A nanobody against the N-terminal domain of a Myxococcia M17 leucyl aminopeptidase

A phenylalanine in a surface loop sits at the heart of this site, with glutamates and a partly hydrophobic strand nearby. The target is the peptidase M17 leucyl aminopeptidase N-terminal domain-containing protein from Myxococcia, and the binder is a nanobody. All structures and outcomes here come from computational prediction, not from an assay.

Target sequence: MSRRARIDVEVANLRRLDDCPGDLLILTVFADERPLPGLAGLADWRLCGALSRWFLEGFVTGEAGERVLYPTRGRLSHPKLFLLGLGPRAQHRTDRACLLAREGMAAAIALGAARITCGLFGMERLPTPLERSVPELLATLTADPALELLTLTVEAPLVDRVKEITGMARQA

Starting nanobody: QVQLVESGGGLVQAEGSLRLSCLVSGDVSSIYIMGWYRQAPGKQREFVARINTFGSTKYADSVRGRFTISKDNSKKTLYLQMGSLQPEDTAVYYCRLVAFGDYWGQGTQVTVSS

Structure prediction before any mutation:
Amino acid sequence: MSRRARIDVEVANLRRLDDCPGDLLILTVFADERPLPGLAGLADWRLCGALSRWFLEGFVTGEAGERVLYPTRGRLSHPKLFLLGLGPRAQHRTDRACLLAREGMAAAIALGAARITCGLFGMERLPTPLERSVPELLATLTADPALELLTLTVEAPLVDRVKEITGMARQA
Amino acid sequence: QVQLVESGGGLVQAEGSLRLSCLVSGDVSSIYIMGWYRQAPGKQREFVARINTFGSTKYADSVRGRFTISKDNSKKTLYLQMGSLQPEDTAVYYCRLVAFGDYWGQGTQVTVSS
């Protein structure tokens, strides 16, 4: 296949998210991590606490593979929010992250998304070096030719490192 | 246009049983979570139980072991089987659906007499 998705790497904040051209935002959450950290917490603030209320009520638990599709109604630049559970932090592994990423991307593409924004599916929390885990994640996230744009959002200290890994992986 | 219509509420004596139903009409995303909430007089609405697309369930501590949530996809119906009912279970019970939107039913009254 001579065509492949463009991959951008951005800081995980609302300002950069607002500038991302995206159809759908995938937010991942651990079942046992509260308050919602990082971009999930920032997006929740934009959504007037809707995500946190679901978790506080027990309506959404964050169990592995649990999915919620939510219209952002102009509160985020991405019209669709896809919340995906990662399960408990202690059970999280590189192979689980890749499985959830594959399933999440398949679902997002089936919904008609071609420009998708997501994080690292919790790989930054694992002992596996990002230099090993991120290339595997990228191969998974970009496998479907229907994807036109992947934007990776990462915490500021990781941006340069993830950009370097992404550049090397695309040359392979 | 998604609509939720609850039924099955009523008056029951303590230790009795009741089954609530919630009929879902309209086009619903295949990605959903459904559940039950209740609101007693003078209290805030509280979570009771939910079931997700995969059949995974979660219950509030106050009802665990006594209530069972289930769904019948062919009938587009959510159920709440309530057993060992107590006066403190008296409330209006609401059906909720999150499926590319957040939808609520009108509520059905459950009254448990001592």

Both chains are numbered sequentially, without an antibody numbering scheme. That phenylalanine is the target's Phe59, and the nanobody surrounds it with framework, CDR1, CDR2 and CDR3 residues. Each mutant changes the nanobody and is compared with the parent sequence, meaning the best design so far.

I33M changes a CDR1 isoleucine that rests against the target's Phe59, Glu66 and Val68. In a word, the prediction is worse, and by a lot. No reliable complex emerges, but a flexible methionine may fill this space less well than a compact, branched side chain.

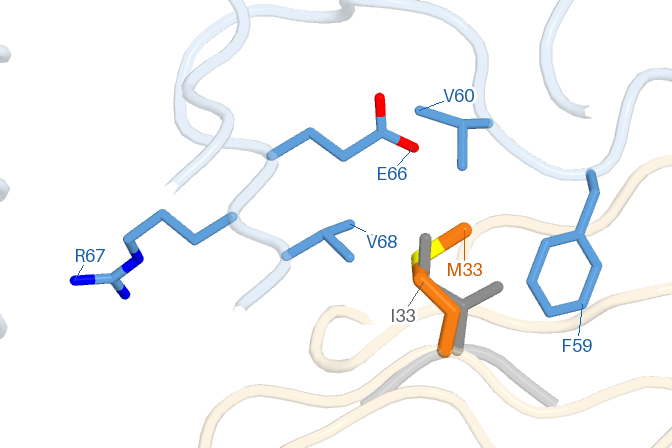
I33M near target Phe59, Glu66 and Val68, with the old side chain gray, the new one orange and target residues blue. These views use one predicted model apiece and draw its polar contacts as dashes; the description keeps to bonds found in a majority of the models.

D102K reverses the charge of a CDR3 aspartate that only grazes the target's Trp54. Scored against the target, this mutant shows a large loss in predicted affinity. Its placement is uncertain, and so faint an original contact does not explain the loss.

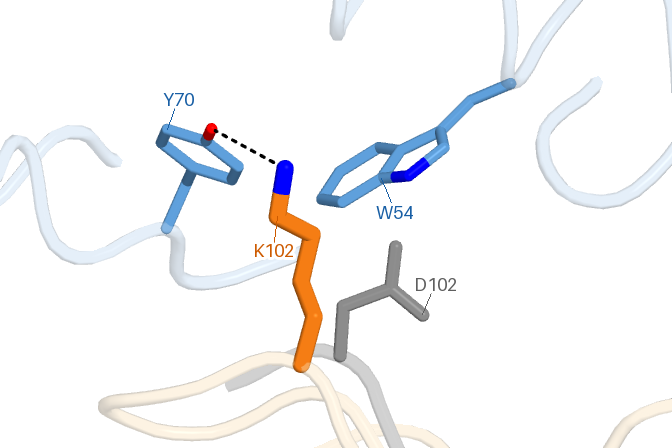
D102K with target Trp54 and Tyr70.

R50D replaces a CDR2 arginine that lies against the target's Phe59, hydrogen-bonds to that residue's backbone and to Thr61, and forms salt bridges with Glu63 and Glu66. When it enters the parent sequence, predicted binding is greatly weakened. The model finds no convincing arrangement, probably because a short, negative side chain cannot take over these bonds and would repel the glutamates.

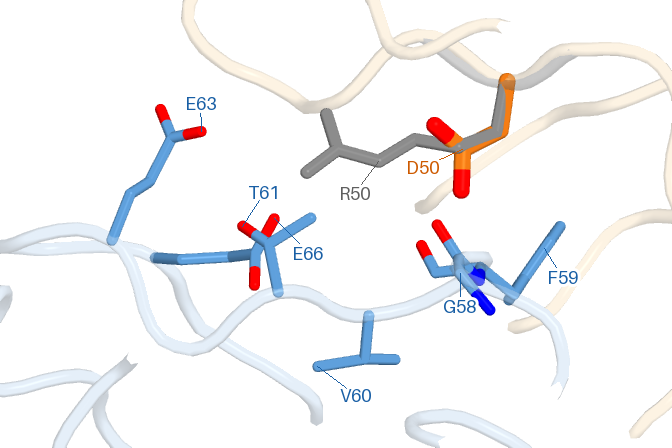
R50D laid onto the parent's pose, near target Phe59, Thr61, Glu63 and Glu66.

R50K keeps a positive charge at the same position, facing the target's Glu63 and Glu66. Applied to the parent sequence, it strongly disfavors modelled binding. Again there is no dependable pose. Charge alone seems insufficient: arginine's flat guanidinium group can donate hydrogen bonds over a wider span than lysine's amine.

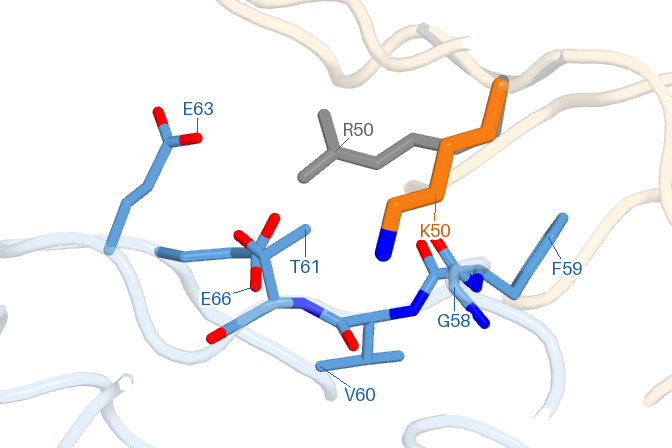
R50K laid onto the parent's pose, near target Phe59, Thr61, Glu63 and Glu66.

F100L shrinks a CDR3 phenylalanine that touches the target's Leu69, Tyr70, Pro71 and Lys80 and shares a backbone hydrogen bond with Leu69. The one-word prediction is worse. Leucine retains contact with Leu69 and Lys80 but loses the rest, including the hydrogen bond, which suggests that being hydrophobic is not enough here.

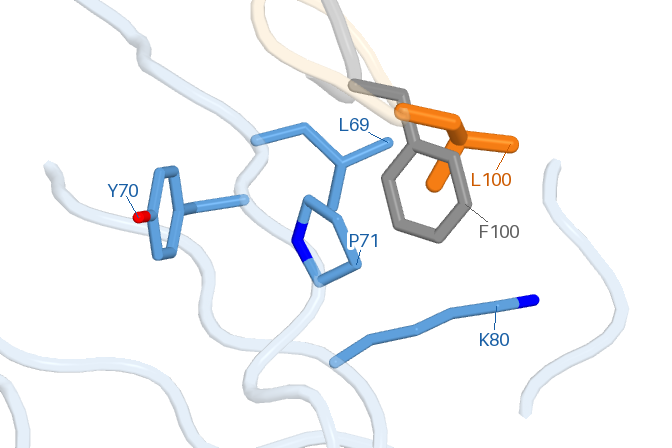
F100L with target Leu69, Tyr70, Pro71 and Lys80.

F100N puts a small polar amide in place of that same ring on the target's Leu69, Tyr70, Pro71 and Lys80. This mutant shows a gain in computed affinity and becomes the parent sequence. Asn100 merely brushes Leu69, Tyr70 and Pro71, so the contacts do not explain the gain. Perhaps asparagine suits the shape of the CDR3 loop better than either hydrophobic residue.

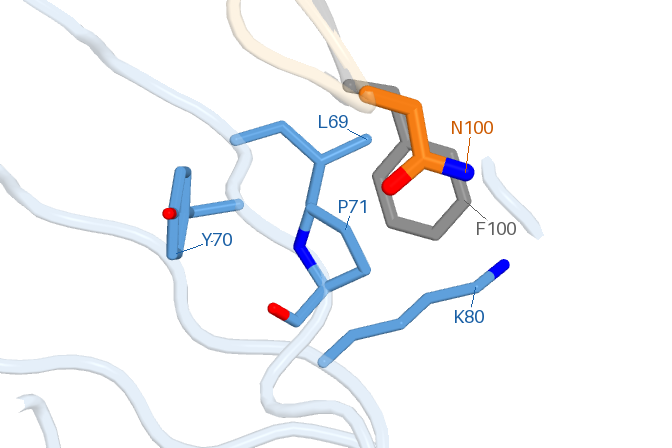
F100N with target Leu69, Tyr70, Pro71 and Lys80.

V98L lengthens a CDR3 side chain that meets the target's Trp54 and Phe59. With it in the parent sequence, predicted binding improves, and the mutation is carried forward alongside F100N. Leu98 keeps both aromatic partners and also reaches Val68, so the extra carbon probably fills a hydrophobic hollow more completely.

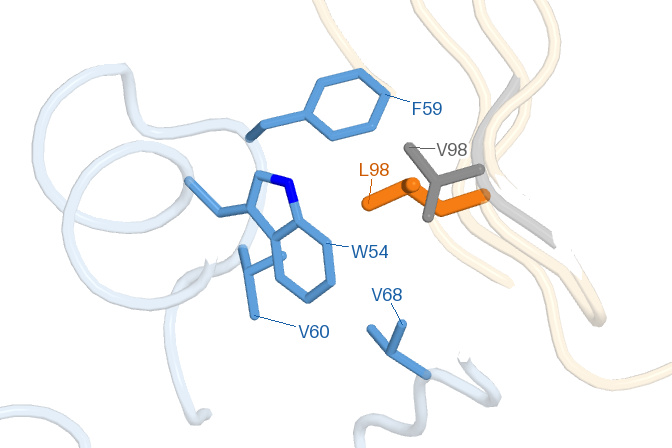
V98L with target Trp54, Phe59 and Val68.

R50T alters the arginine that, in the current parent, lies on the target's Phe59, hydrogen-bonds to Thr61 and the backbone of Gly58 and Phe59, and pairs with Glu66. The mutation heavily disfavors predicted binding. Thr50 keeps only the Phe59 contact, and the binder's Asn52 loses its hydrogen bond to Glu66. Contacts gained elsewhere, including a backbone bond from Asn100 to the target's Leu69, apparently cannot replace this polar network.

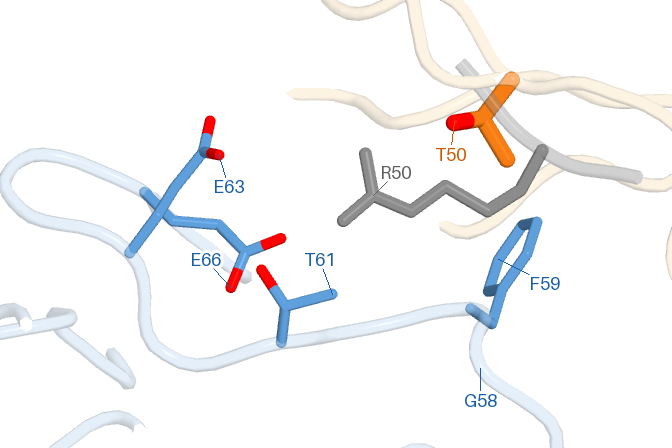
R50T with target Gly58, Phe59, Thr61, Glu63 and Glu66.

L98K puts a charge where the binder's leucine nestles among the target's Trp54, Phe59 and Val68. Summed up briefly, the prediction is much worse. The complex cannot be placed with confidence, plausibly because burying a charged amine among nonpolar groups is costly.

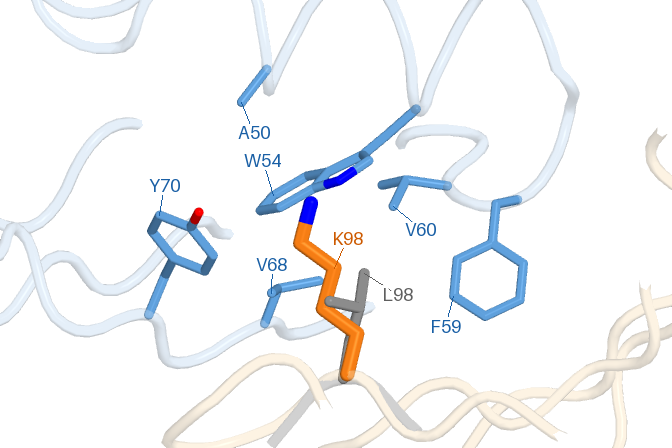
L98K laid onto the parent's pose, near target Trp54, Phe59, Val68 and Tyr70.

I33M is now tested in the parent carrying V98L/F100N, where Ile33 contacts the target's Phe59, Val60, Glu66 and Val68. The mutant shows a large drop in computed affinity. This time a pose is available: Met33 loses Val68, while the binder's Arg50 and Asn52 lose hydrogen bonds to Thr61 and Glu66, respectively. A poor fit here seems to disturb the neighboring polar contacts.

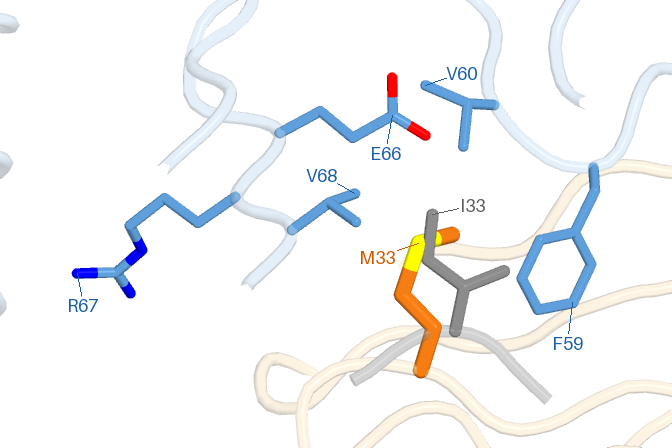
I33M with target Phe59, Val60, Glu66 and Val68.

G101H adds a side chain to a CDR3 glycine that lightly touches the target's Leu69 and Pro71. Once it is introduced, modelled binding is much weaker. His101 only skims Pro71, and the binder's Asn100 loses contact with Leu69, although its Tyr32 gains the target's Phe82. The loop may need glycine's small size or backbone freedom.

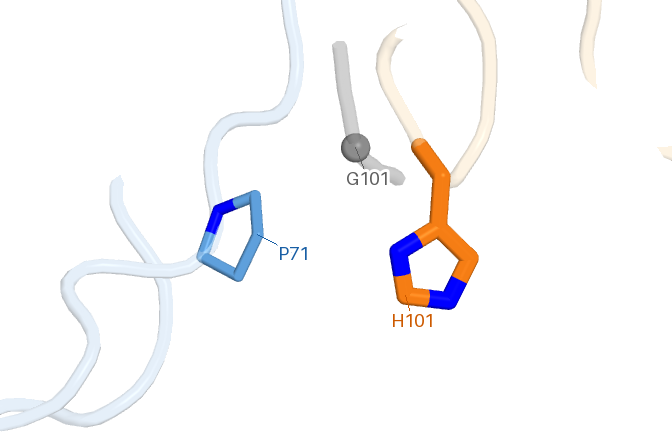
G101H with target Pro71.

A99P changes a CDR3 alanine in glancing contact with the target's Leu69 and Tyr70. Applied to the parent sequence, it strongly disfavors predicted binding. Pro99 keeps those faint contacts and adds one with Pro71, which does not account for the loss. Proline's rigid ring and missing backbone NH may sit badly in this loop.

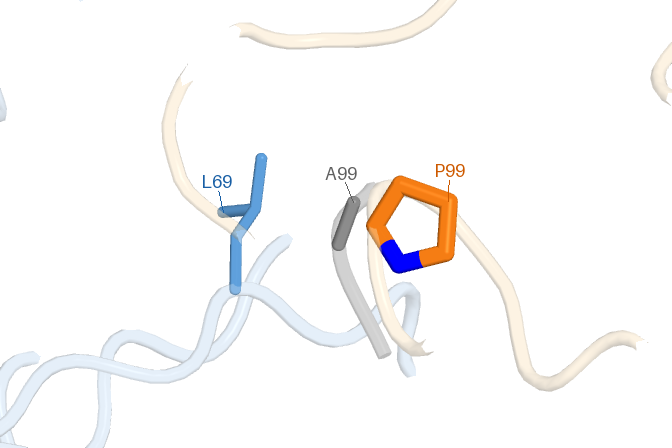
A99P with target Leu69.

I33A trims the isoleucine lying against the target's Phe59, Val60, Glu66 and Val68. My short summary of the prediction is far worse. Ala33 reaches only Phe59, and the nanobody shifts. Its Lys58 gains a salt bridge to Glu63, but Arg50 loses its bond to Thr61 and Asn52 its bonds to both glutamates. Together with methionine, this suggests that isoleucine's shape holds CDR2 in register with the target.

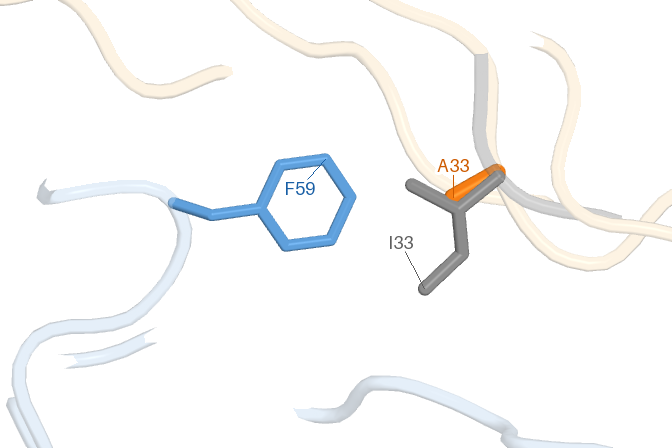
I33A with target Phe59, the old binder laid onto the new pose.

R50Q offers a neutral amide in place of the arginine that engages the target's Gly58, Phe59, Thr61 and Glu66. Against the target, this mutant shows a steep loss in predicted affinity. No trustworthy pose results. Taking all the substitutions here together, the position appears to need arginine's reach, charge and hydrogen-bonding geometry at once.

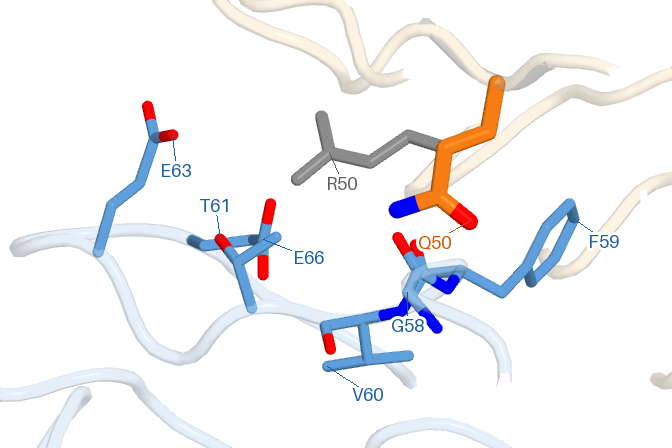
R50Q laid onto the parent's pose, near target Gly58, Phe59, Thr61 and Glu66.

A99L enlarges the alanine at the edge of the target's Leu69 and Tyr70. When it joins the parent sequence, computed binding is weakened, though less than with proline. Leu99 makes the same marginal contacts, so they offer no explanation. Both results would fit a loop that prefers a small, ordinary residue here.

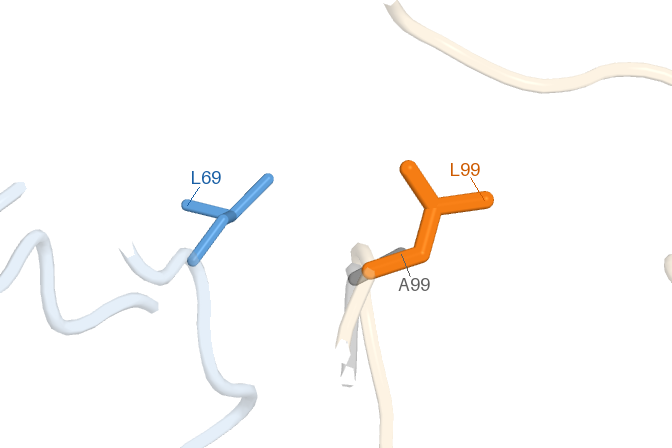
A99L with target Leu69.

F54R replaces a CDR2 phenylalanine that leans on the target's Gly65. Applied to the parent sequence, it strongly favors predicted binding and is kept. Arg54 hydrogen-bonds to the backbone of the target's Ala64. Elsewhere, the binder's Ile31 gains contact with Leu69, Leu98 reaches Tyr70, and Asn100 forms a backbone hydrogen bond with Leu69. A positive hydrogen-bond donor probably suits this acidic stretch better than an aromatic ring, although no salt bridge from Arg54 appears.

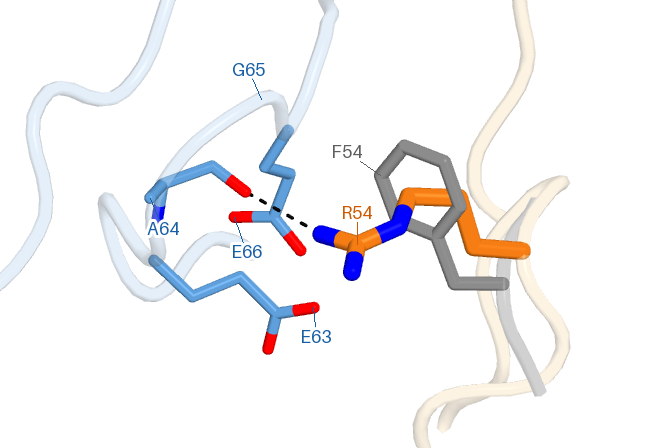
F54R with target Glu63, Ala64, Gly65 and Glu66.

The best design overall is F54R/V98L/F100N, with a confidently modelled interface and far better predicted binding than the starting nanobody.

Final nanobody: QVQLVESGGGLVQAEGSLRLSCLVSGDVSSIYIMGWYRQAPGKQREFVARINTRGSTKYADSVRGRFTISKDNSKKTLYLQMGSLQPEDTAVYYCRLLANGDYWGQGTQVTVSS

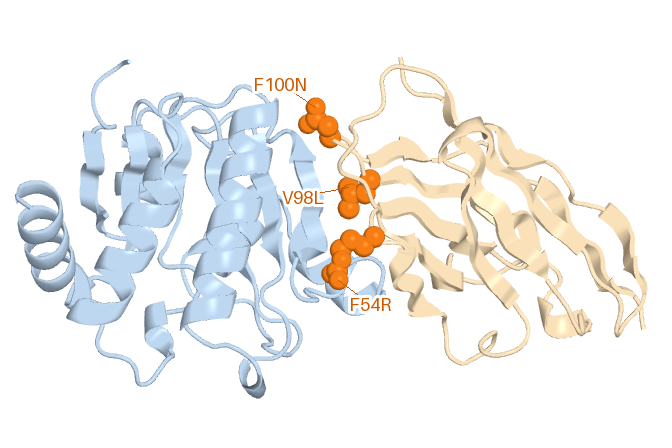
The whole final complex, with the target pale blue, the binder pale orange and the side chains that differ from the start as orange spheres.

The predictions favor a binder that encloses the target's Phe59 with well-fitted hydrophobic side chains: isoleucine at binder position 33, and leucine at 98, which also reaches the target's Trp54, Val68 and Tyr70. Beside this core, they favor arginine at 50 to link the target's Thr61, Glu63 and Glu66, and arginine at 54 to meet the backbone of Ala64. Along the target's Leu69, the preferred CDR3 has alanine at 99, asparagine at 100 and glycine at 101, with aspartate favored over lysine at 102.

Other binder positions contribute in the model but remain untested. Tyr37, Phe47 and Arg96 engage the target's Glu57 and Phe59, Asn52 and Ser56 hydrogen-bond to Glu63, and Ile31 covers Arg67 through Leu69 and Phe82.

The predictions argue against replacing the binder's Arg50, even with lysine, reshaping Ile33, or placing a positive charge at 98 or 102. They also disfavor proline at 99, leucine at 99 or 100, and histidine at 101.